The surface the binder covers on this target, a DUF3775 domain-containing protein from Sulfitobacter, mixes helix faces with the loops beside them. It is rich in acidic side chains, with a few aromatic ones and an arginine among them. The target's biology does not enter here; its surface chemistry does.

Target sequence: MLDISNRKVRQIIEYGHEIERAENELRGFMETLNEEECYSLIAIMWIGRESFAPEEVQEALATARSEAMTPTADYLIGTPHFPDHLEAGLELLGMAEEEAD

On the target's helices, the residues that matter are W46, R49, E59, T63, E67, D74, Y75, G78 and H85. On its loops they are E50, S51, F52, A53, E56, M69, T70, T79 and P80. Negative charge is plentiful, R49 is a positive spot within it, and F52, Y75 and H85 offer rings to pack against.

The binder is a 70-residue minibinder whose two helices, joined by a loop, supply the residues discussed below. Every structure and every binding outcome here is a computed estimate, and only experiments could confirm it.

Starting binder: MSRRLRRKIAEQLSDALIDLYWAVKGYLEQNAGSPGSSPDDVARFARSAARTQLRRFLKHVRRSLRRAAQ

A model of the two together, with the target as the first chain:
Amino acid sequence: MLDISNRKVRQIIEYGHEIERAENELRGFMETLNEEECYSLIAIMWIGRESFAPEEVQEALATARSEAMTPTADYLIGTPHFPDHLEAGLELLGMAEEEAD
Amino acid sequence: MSRRLRRKIAEQLSDALIDLYWAVKGYLEQNAGSPGSSPDDVARFARSAARTQLRRFLKHVRRSLRRAAQ
């Protein structure tokens, strides 16, 4: 469904809650993500922000690819309440729990 | 319209404007120095991006009004 793991999204959320101190860490971590992981991250945030419904995840992904919001870290950090949006998005998409694999 | 609903709609508008800014910024950066990228091309893209964000915003307003009517 989405190309980014729950663990990576939760790491980003953790940095986001400490953004005043952890911005450089967040930016460095996001530089390790490939394009599809970045689009997935944006889509999760948009769903948590209620810009798209959870059943619209494919449309959100297509929009993220089309808009190519780069650097993704700048966009994400510039979005108010982004850690809360990511948390809500994971929950709405049924990704709130880490896979046991 | 209640204060809570008005605040929610204002937040949705703010999100739409942030997204529009990033869409146009990304377009300008991707096309900087490209042959054939003209002010008319930029304006056409910006108009299309604004229309997209307006549709999203209106969808959220409609959803917000429905929830308030429950």
């Amino acid at each position: 469904m989405l190309d980014i793991s729950n663990r990576k999204v939760r790491q980003i959320i953790e940095y986001g809650h400490e953004i005043e101190r952890a911005e450089n860490e967040l930016r460095g971590f996001m530089e390790t993500l490939n394009e599809e992981e970045c689009y997935s991250l944006i889509a999760i945030m948009w769903i948590g922000r209620e810009s798209f419904a959870p059943e619209e995840v494919q449309e959100a992904l297509a929009t993220a690819r089309s808009e190519a919001m780069t650097p993704t870290a700048d966009y994400l950090i510039g979005t108010p309440h982004f850690p809360d949006h990511l948390e809500a998005g994971l929950e709405l998409l049924g990704m709130a729990e880490e896979e046991a694999d | 319209m209640s204060r809570r609903l008005r605040r929610k709609i204002a937040e949705q508008l703010s999100d739409a404007l942030i997204d529009l800014y990033w869409a146009v910024k990304g377009y300008l950066e991707q096309n900087a120095g490209s042959p054939g990228s003209s002010p008319d091309d930029v304006a056409r893209f910006a108009r299309s991006a604004a229309r997209t964000q307006l549709r999203r915003f209106l969808k959220h307003v409609r959803r917000s009004l429905r929830r308030a009517a429950q």

Each trial makes one or two replacements in the parent, meaning the best design so far. A replacement is carried forward only if the result is predicted to be better than the parent. The starting binder is the first parent, and the modelling does not place it reliably on the target, so its contacts cannot be read.

Trial 1: D19→S

D19 sits in the middle of the binder's first helix. The replacement swaps its negatively charged side chain for serine, which is small, polar and uncharged. What D19 touches in the parent is unknown.

The new design is a poorer predicted binder, so D19 stays. S19 has no reliable placement either, so the contacts cannot explain the result. One possible reason is the lost negative charge.

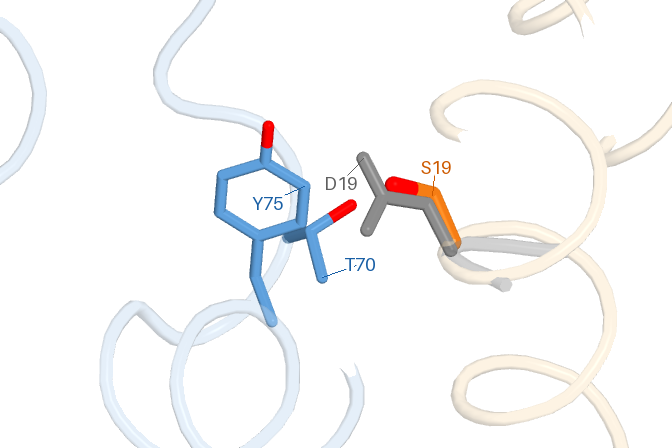
D19→S near target residues T70 and Y75, with the old side chain in gray, the new one in orange, the target's residues in blue, and the old binder laid onto the new pose. In every panel, a dashed line is a polar contact in that particular model; the text counts only contacts that most of the models share.

Trial 2: D19→Q

The same aspartate is now replaced by glutamine, which is longer and still polar but carries no charge. The parent is unchanged, so D19's partners are still unknown.

Computed binding goes down, and D19 is kept again. Q19 cannot be placed with confidence, so there is no contact to blame. Both neutral polar side chains fall short here, which fits a role for the charge without proving one.

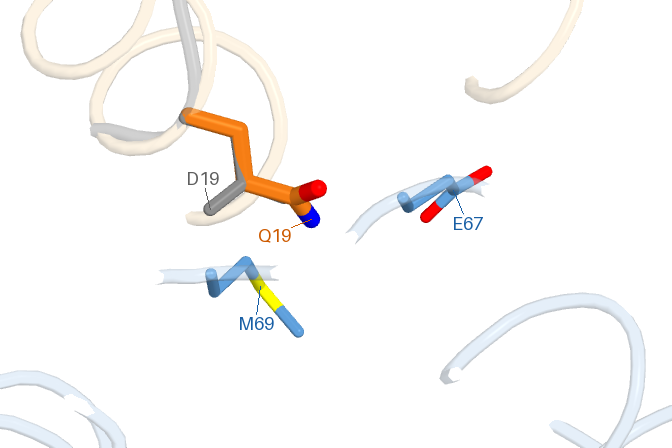
D19→Q near target residues E67 and M69, with the old binder laid onto the new pose.

Trial 3: H60→A

H60 lies in the binder's second helix. The replacement trims its ring to alanine's single methyl group. The contacts of H60 in the parent cannot be read.

The modelled interface improves, and H60→A enters the parent. A60 can now be placed, but it only grazes the target's E50. So slight a contact does not account for the gain; perhaps the smaller side chain simply fits more easily.

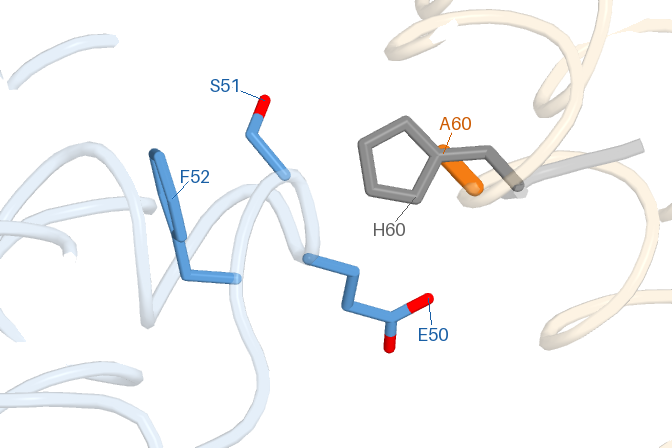
H60→A near target residues E50, S51 and F52.

Trial 4: R67→N

R67 is near the end of the second helix, where it forms a salt bridge with the target's E50. Asparagine is shorter and neutral.

The replacement is computed to be unfavorable, and the parent keeps R67. N67 makes no lasting contact with the target. Losing an opposite-charge pairing with E50 is a likely reason.

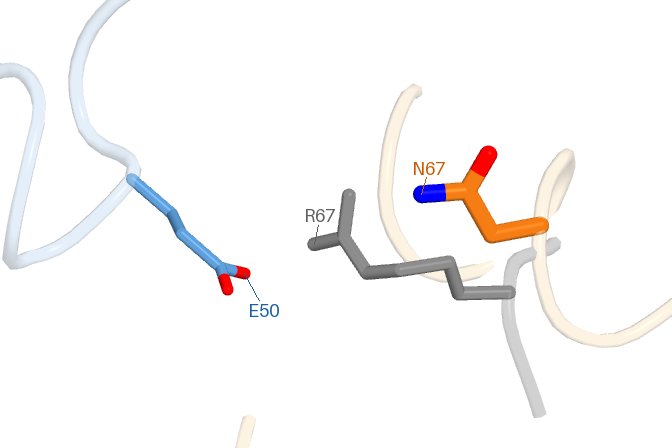
R67→N near target residue E50.

Trial 5: K59→L and A60→I

Two neighbors in the second helix change together. K59 forms a salt bridge with the target's E56, while A60 only brushes E50. Both new side chains, leucine and isoleucine, are greasy and uncharged.

The modelled interface deteriorates sharply, and neither replacement is kept. Neither new residue can be placed reliably. Greasy side chains seem a poor match for a patch containing E50 and E56, but the pair was changed at once, so the harm cannot be assigned to either one.

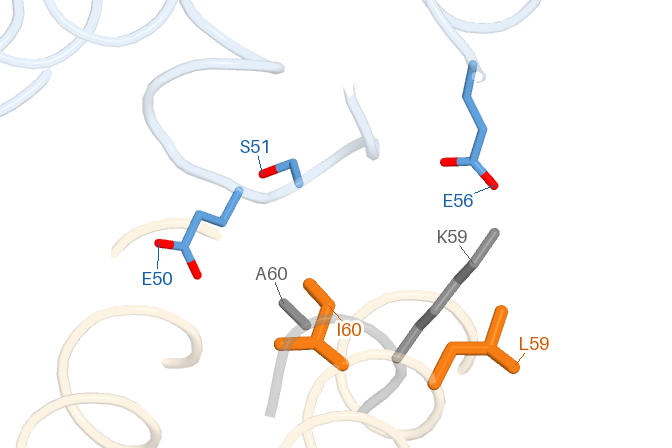
K59→L and A60→I near target residues E50, S51 and E56.

Trial 6: D15→Y and T52→R

This trial changes one residue on each helix. D15, on the first, packs against the target's R49. T52, on the second, has no lasting contact. Tyrosine brings a large aromatic ring, and arginine a long, positively charged side chain.

Computed binding goes up, and both replacements join the parent. Y15 still packs against R49 and adds a hydrogen bond to H85, while R52 forms a salt bridge with E67. Elsewhere, the binder's Q12 gains hydrogen bonds to S51 and the backbone of R49, K59 gains a salt bridge with E59, and W22 loses its packing on M69. Added aromatic and opposite-charge contacts plausibly help, though the two contributions cannot be separated.

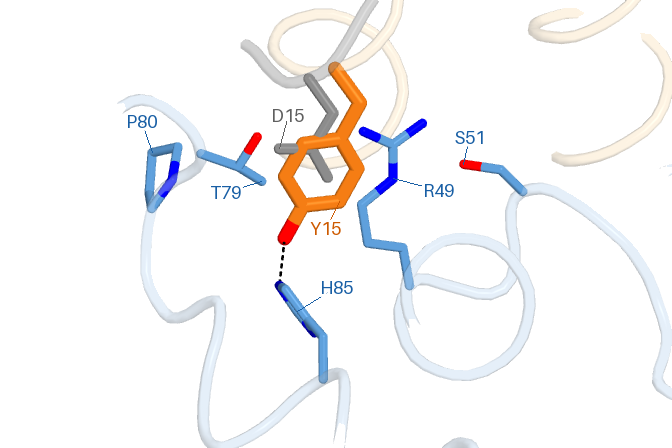
D15→Y near target residues R49, S51, T79, P80 and H85.

Trial 7: D19→Y

D19 can now be seen at work. It forms a salt bridge with the target's R49, hydrogen-bonds to Y75, and packs against M69 and Y75. Tyrosine would put a bulky ring there in place of the charge.

The result is a much poorer predicted binder, and D19 remains. Y19 has no dependable placement. The probable reason is that a neutral ring cannot replace the charge pairing with R49, and its bulk may add to the trouble.

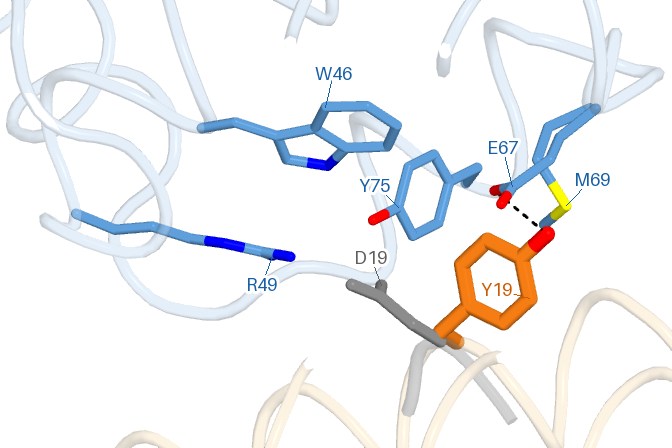
D19→Y near target residues W46, R49, E67, M69 and Y75.

Trial 8: R67→N

This replacement returns in a different parent. Here R67 merely grazes E50 and no longer forms the salt bridge seen earlier.

Computed binding is essentially unchanged, and the parent keeps R67. N67 makes no lasting contact, and the R52 salt bridge with E67 also disappears from the model. With so little contact at position 67 to lose, a small effect there is understandable.

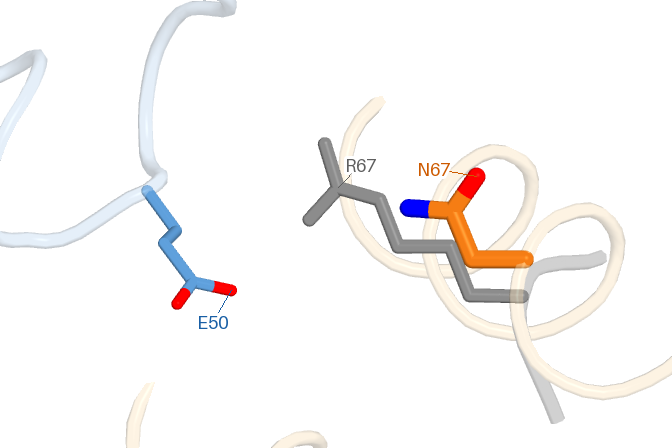
R67→N near target residue E50, in the parent that carries Y15 and R52.

Trial 9: I18→N

I18, on the first helix, packs its greasy side chain against the target's P80. Asparagine is similar in size but polar.

The replacement is computed to be favorable and becomes part of the parent. N18 lightly touches Y75, G78, T79 and P80, and the binder's W22 now packs on G78. Against that, Y15 loses its hydrogen bond to H85, and R63 loses one to the backbone of S51. This balance does not clearly explain the gain; a polar side chain may simply suit the spot better.

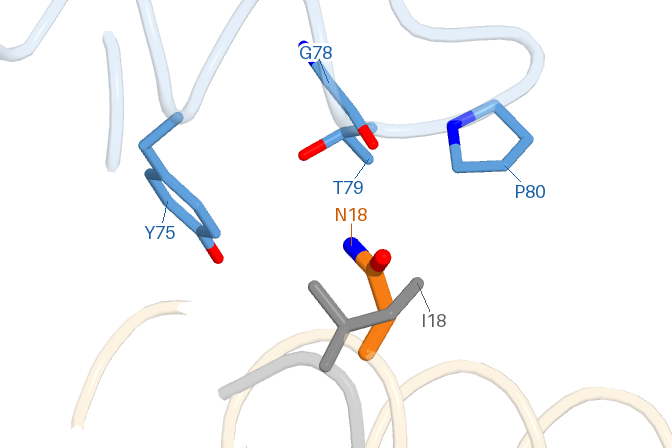
I18→N near target residues Y75, G78, T79 and P80.

Trial 10: R52→Y

R52 holds its salt bridge with the target's E67. Tyrosine could still offer a polar group, along with a ring, but no positive charge.

The modelled interface deteriorates, so R52 stays. Y52 packs on T63 and E67 and hydrogen-bonds to E67, so contact is not what is missing. The loss of positive charge facing an acidic residue is the likelier cause.

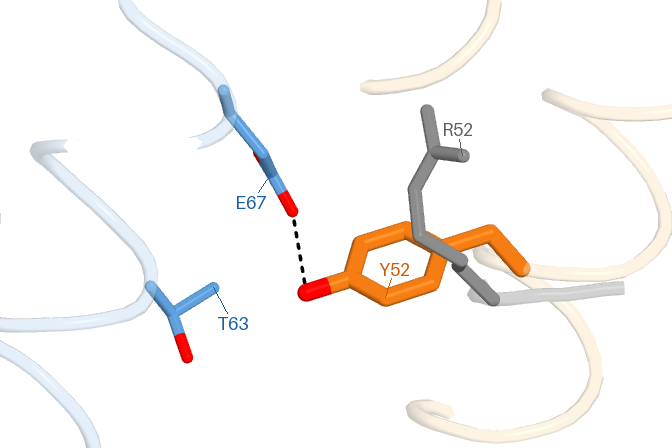
R52→Y near target residues T63 and E67.

Trial 11: D19→S

Serine is tried again at position 19, now with D19's role visible: a salt bridge with R49, and a hydrogen bond to and packing against Y75.

Predicted binding drops steeply, and D19 is retained. S19 only skims R49, M69 and Y75. Some contacts appear elsewhere, including W22 on M69 and hydrogen bonds from Q53 to E67 and from R63 to the backbone of S51, yet they do not make up the loss. The missing charge opposite R49 is the simplest explanation.

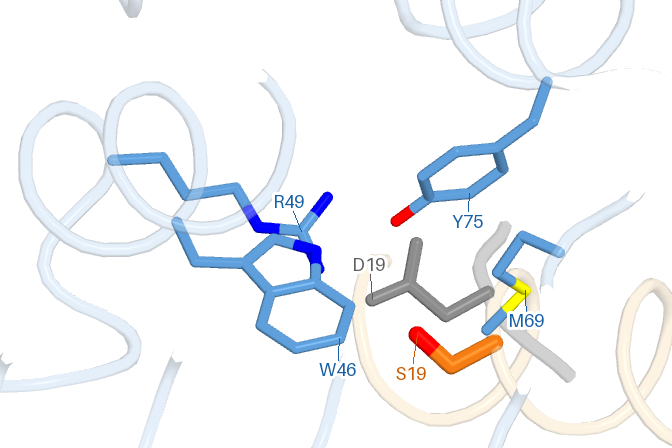
D19→S near target residues W46, R49, M69 and Y75.

Trial 12: Y15→R and K59→Q

Y15 packs on the target's R49 and H85, and K59 forms salt bridges with E56 and E59. The replacements put a positive charge at position 15 and remove one at position 59.

Together they make a poorer predicted binder, and neither is adopted. R15 packs on R49 and hydrogen-bonds to its backbone but loses H85; Q59 has no lasting contact. Like charges at R15 and R49, and lost salt bridges at 59, could both contribute, but this trial cannot say how much each matters.

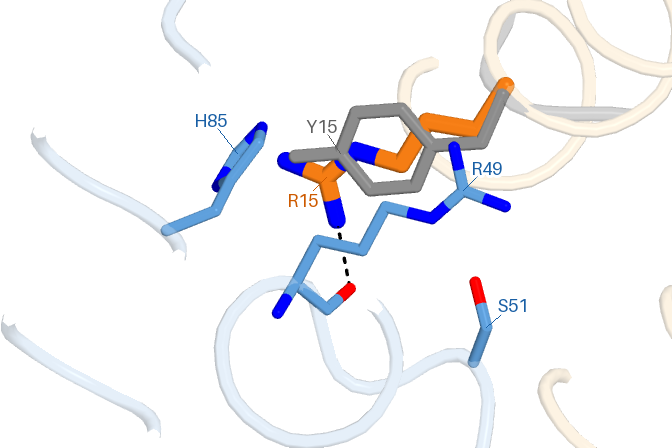
Y15→R near target residues R49, S51 and H85.

Trial 13: R52→H

R52 again starts from its salt bridge with E67. Histidine is shorter, and it can carry a positive charge only part of the time.

The outcome is about level with the parent, which keeps R52. H52 hydrogen-bonds to E67 and packs on it. Q53 also gains a hydrogen bond to E67, and R67 a salt bridge with E55, while R56 loses its packing on F52. Histidine's polar, sometimes charged ring may be enough to satisfy E67.

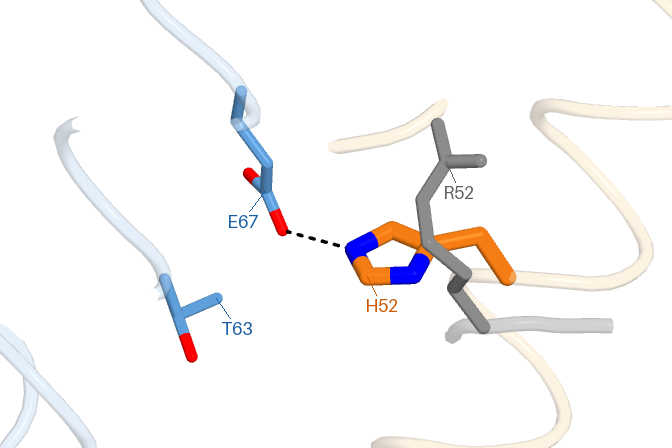
R52→H near target residues T63 and E67.

Trial 14: Y15→Q

Y15 changes alone this time, from a ring packed on R49 and H85 to glutamine, which is polar but not aromatic.

The replacement is computed to be unfavorable, and Y15 stays. Q15 still packs on R49 but no longer reaches H85. N18 and R63 gain hydrogen bonds to the backbones of G78 and S51, without rescuing the prediction. Loss of the aromatic ring is a reasonable explanation.

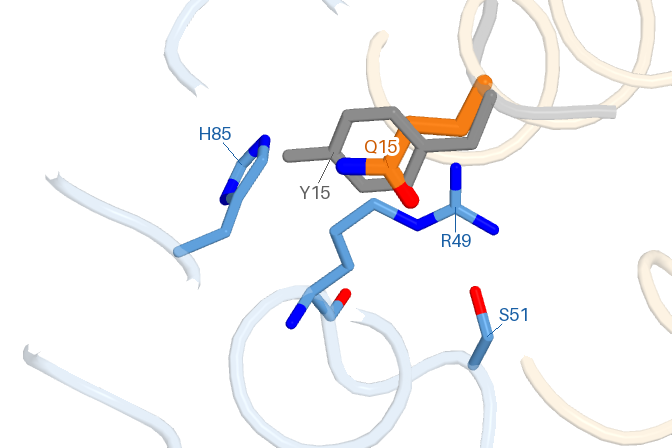
Y15→Q near target residues R49, S51 and H85.

Trial 15: Y15→F

Phenylalanine keeps the ring of Y15 and removes only its hydroxyl group. The parent's ring packs on R49 and H85.

Predicted binding barely moves, and the parent is unchanged. F15 packs on the same two residues. This suggests that the ring matters more than the hydroxyl.

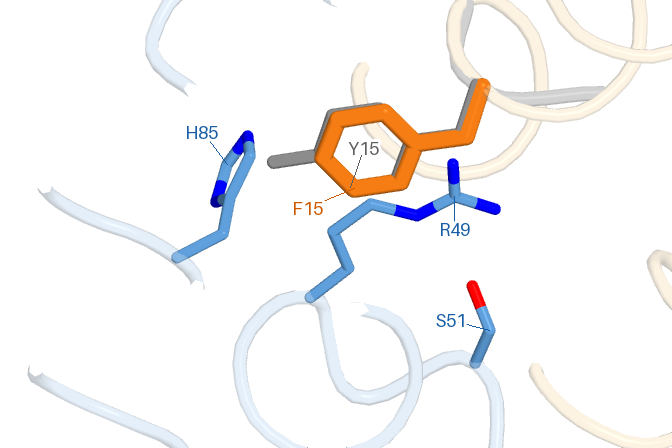
Y15→F near target residues R49, S51 and H85.

Trial 16: R56→I

R56, on the second helix, packs on the target's F52 and forms a salt bridge with E67. Isoleucine can pack but cannot pair with a charge.

The two designs come out as near equals, and R56 is kept. I56 packs on F52 and S51, and R52 now packs on E67. Retained greasy contact with F52 may offset the lost salt bridge.

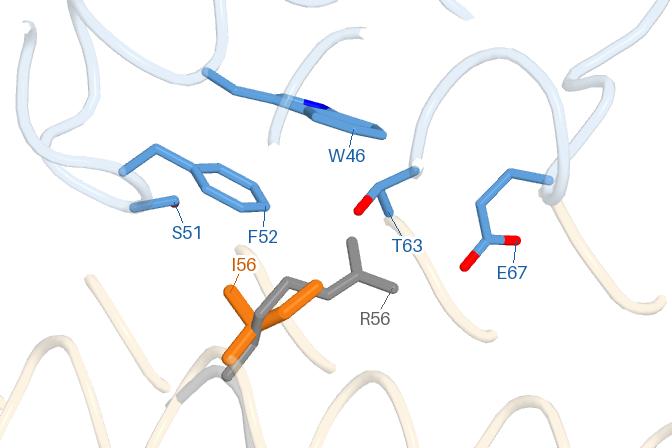
R56→I near target residues W46, S51, F52, T63 and E67.

What this target wants from a binder

The best design is the parent that emerged from trial 9. It carries D15→Y, I18→N, T52→R and H60→A, and it is a far better predicted binder than the starting design.

Final binder: MSRRLRRKIAEQLSYALNDLYWAVKGYLEQNAGSPGSSPDDVARFARSAARRQLRRFLKAVRRSLRRAAQ

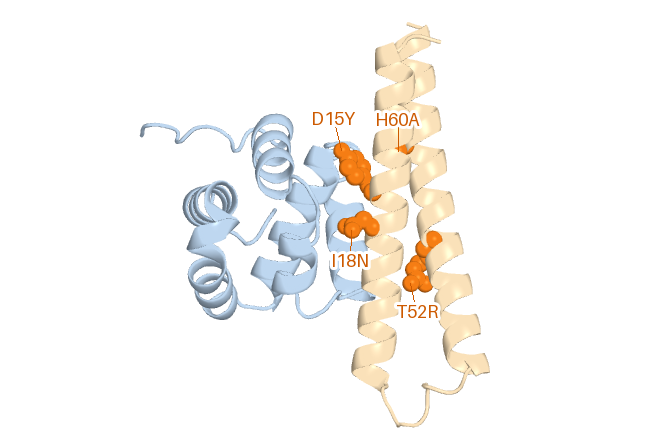
The whole final complex, with the target in pale blue, the binder in pale orange, and the side chains that differ from the start shown as orange spheres.

The predictions favor a first helix that keeps aspartate at position 19, facing R49 and Y75. Serine, glutamine and tyrosine all fare worse there, so neutral replacements are best avoided. Position 15 favors an aromatic ring against R49 and H85: tyrosine and phenylalanine are about equal, while glutamine is worse. Arginine also does worse, though only alongside K59→Q. At 18, asparagine is preferred to isoleucine, for reasons the contacts leave open. W22 packs on D74, Y75 and G78 in the final model but was never varied.

The second helix faces much of the acidic surface, and positive side chains suit it. At 52, arginine or histidine serves E67 better than tyrosine does. K59 pairs with E56 and E59, and both trials that removed its charge did worse, but each changed a second residue too. K8, which pairs with E50, and R63, which pairs with E56, look useful but are untested. Position 56 tolerates isoleucine, so charge is not essential there. Position 67 depends on the parent: its arginine mattered when it paired with E50 and hardly at all when it did not. At 60, alanine is preferred to histidine, while isoleucine remains in doubt because it was tried only with K59→L.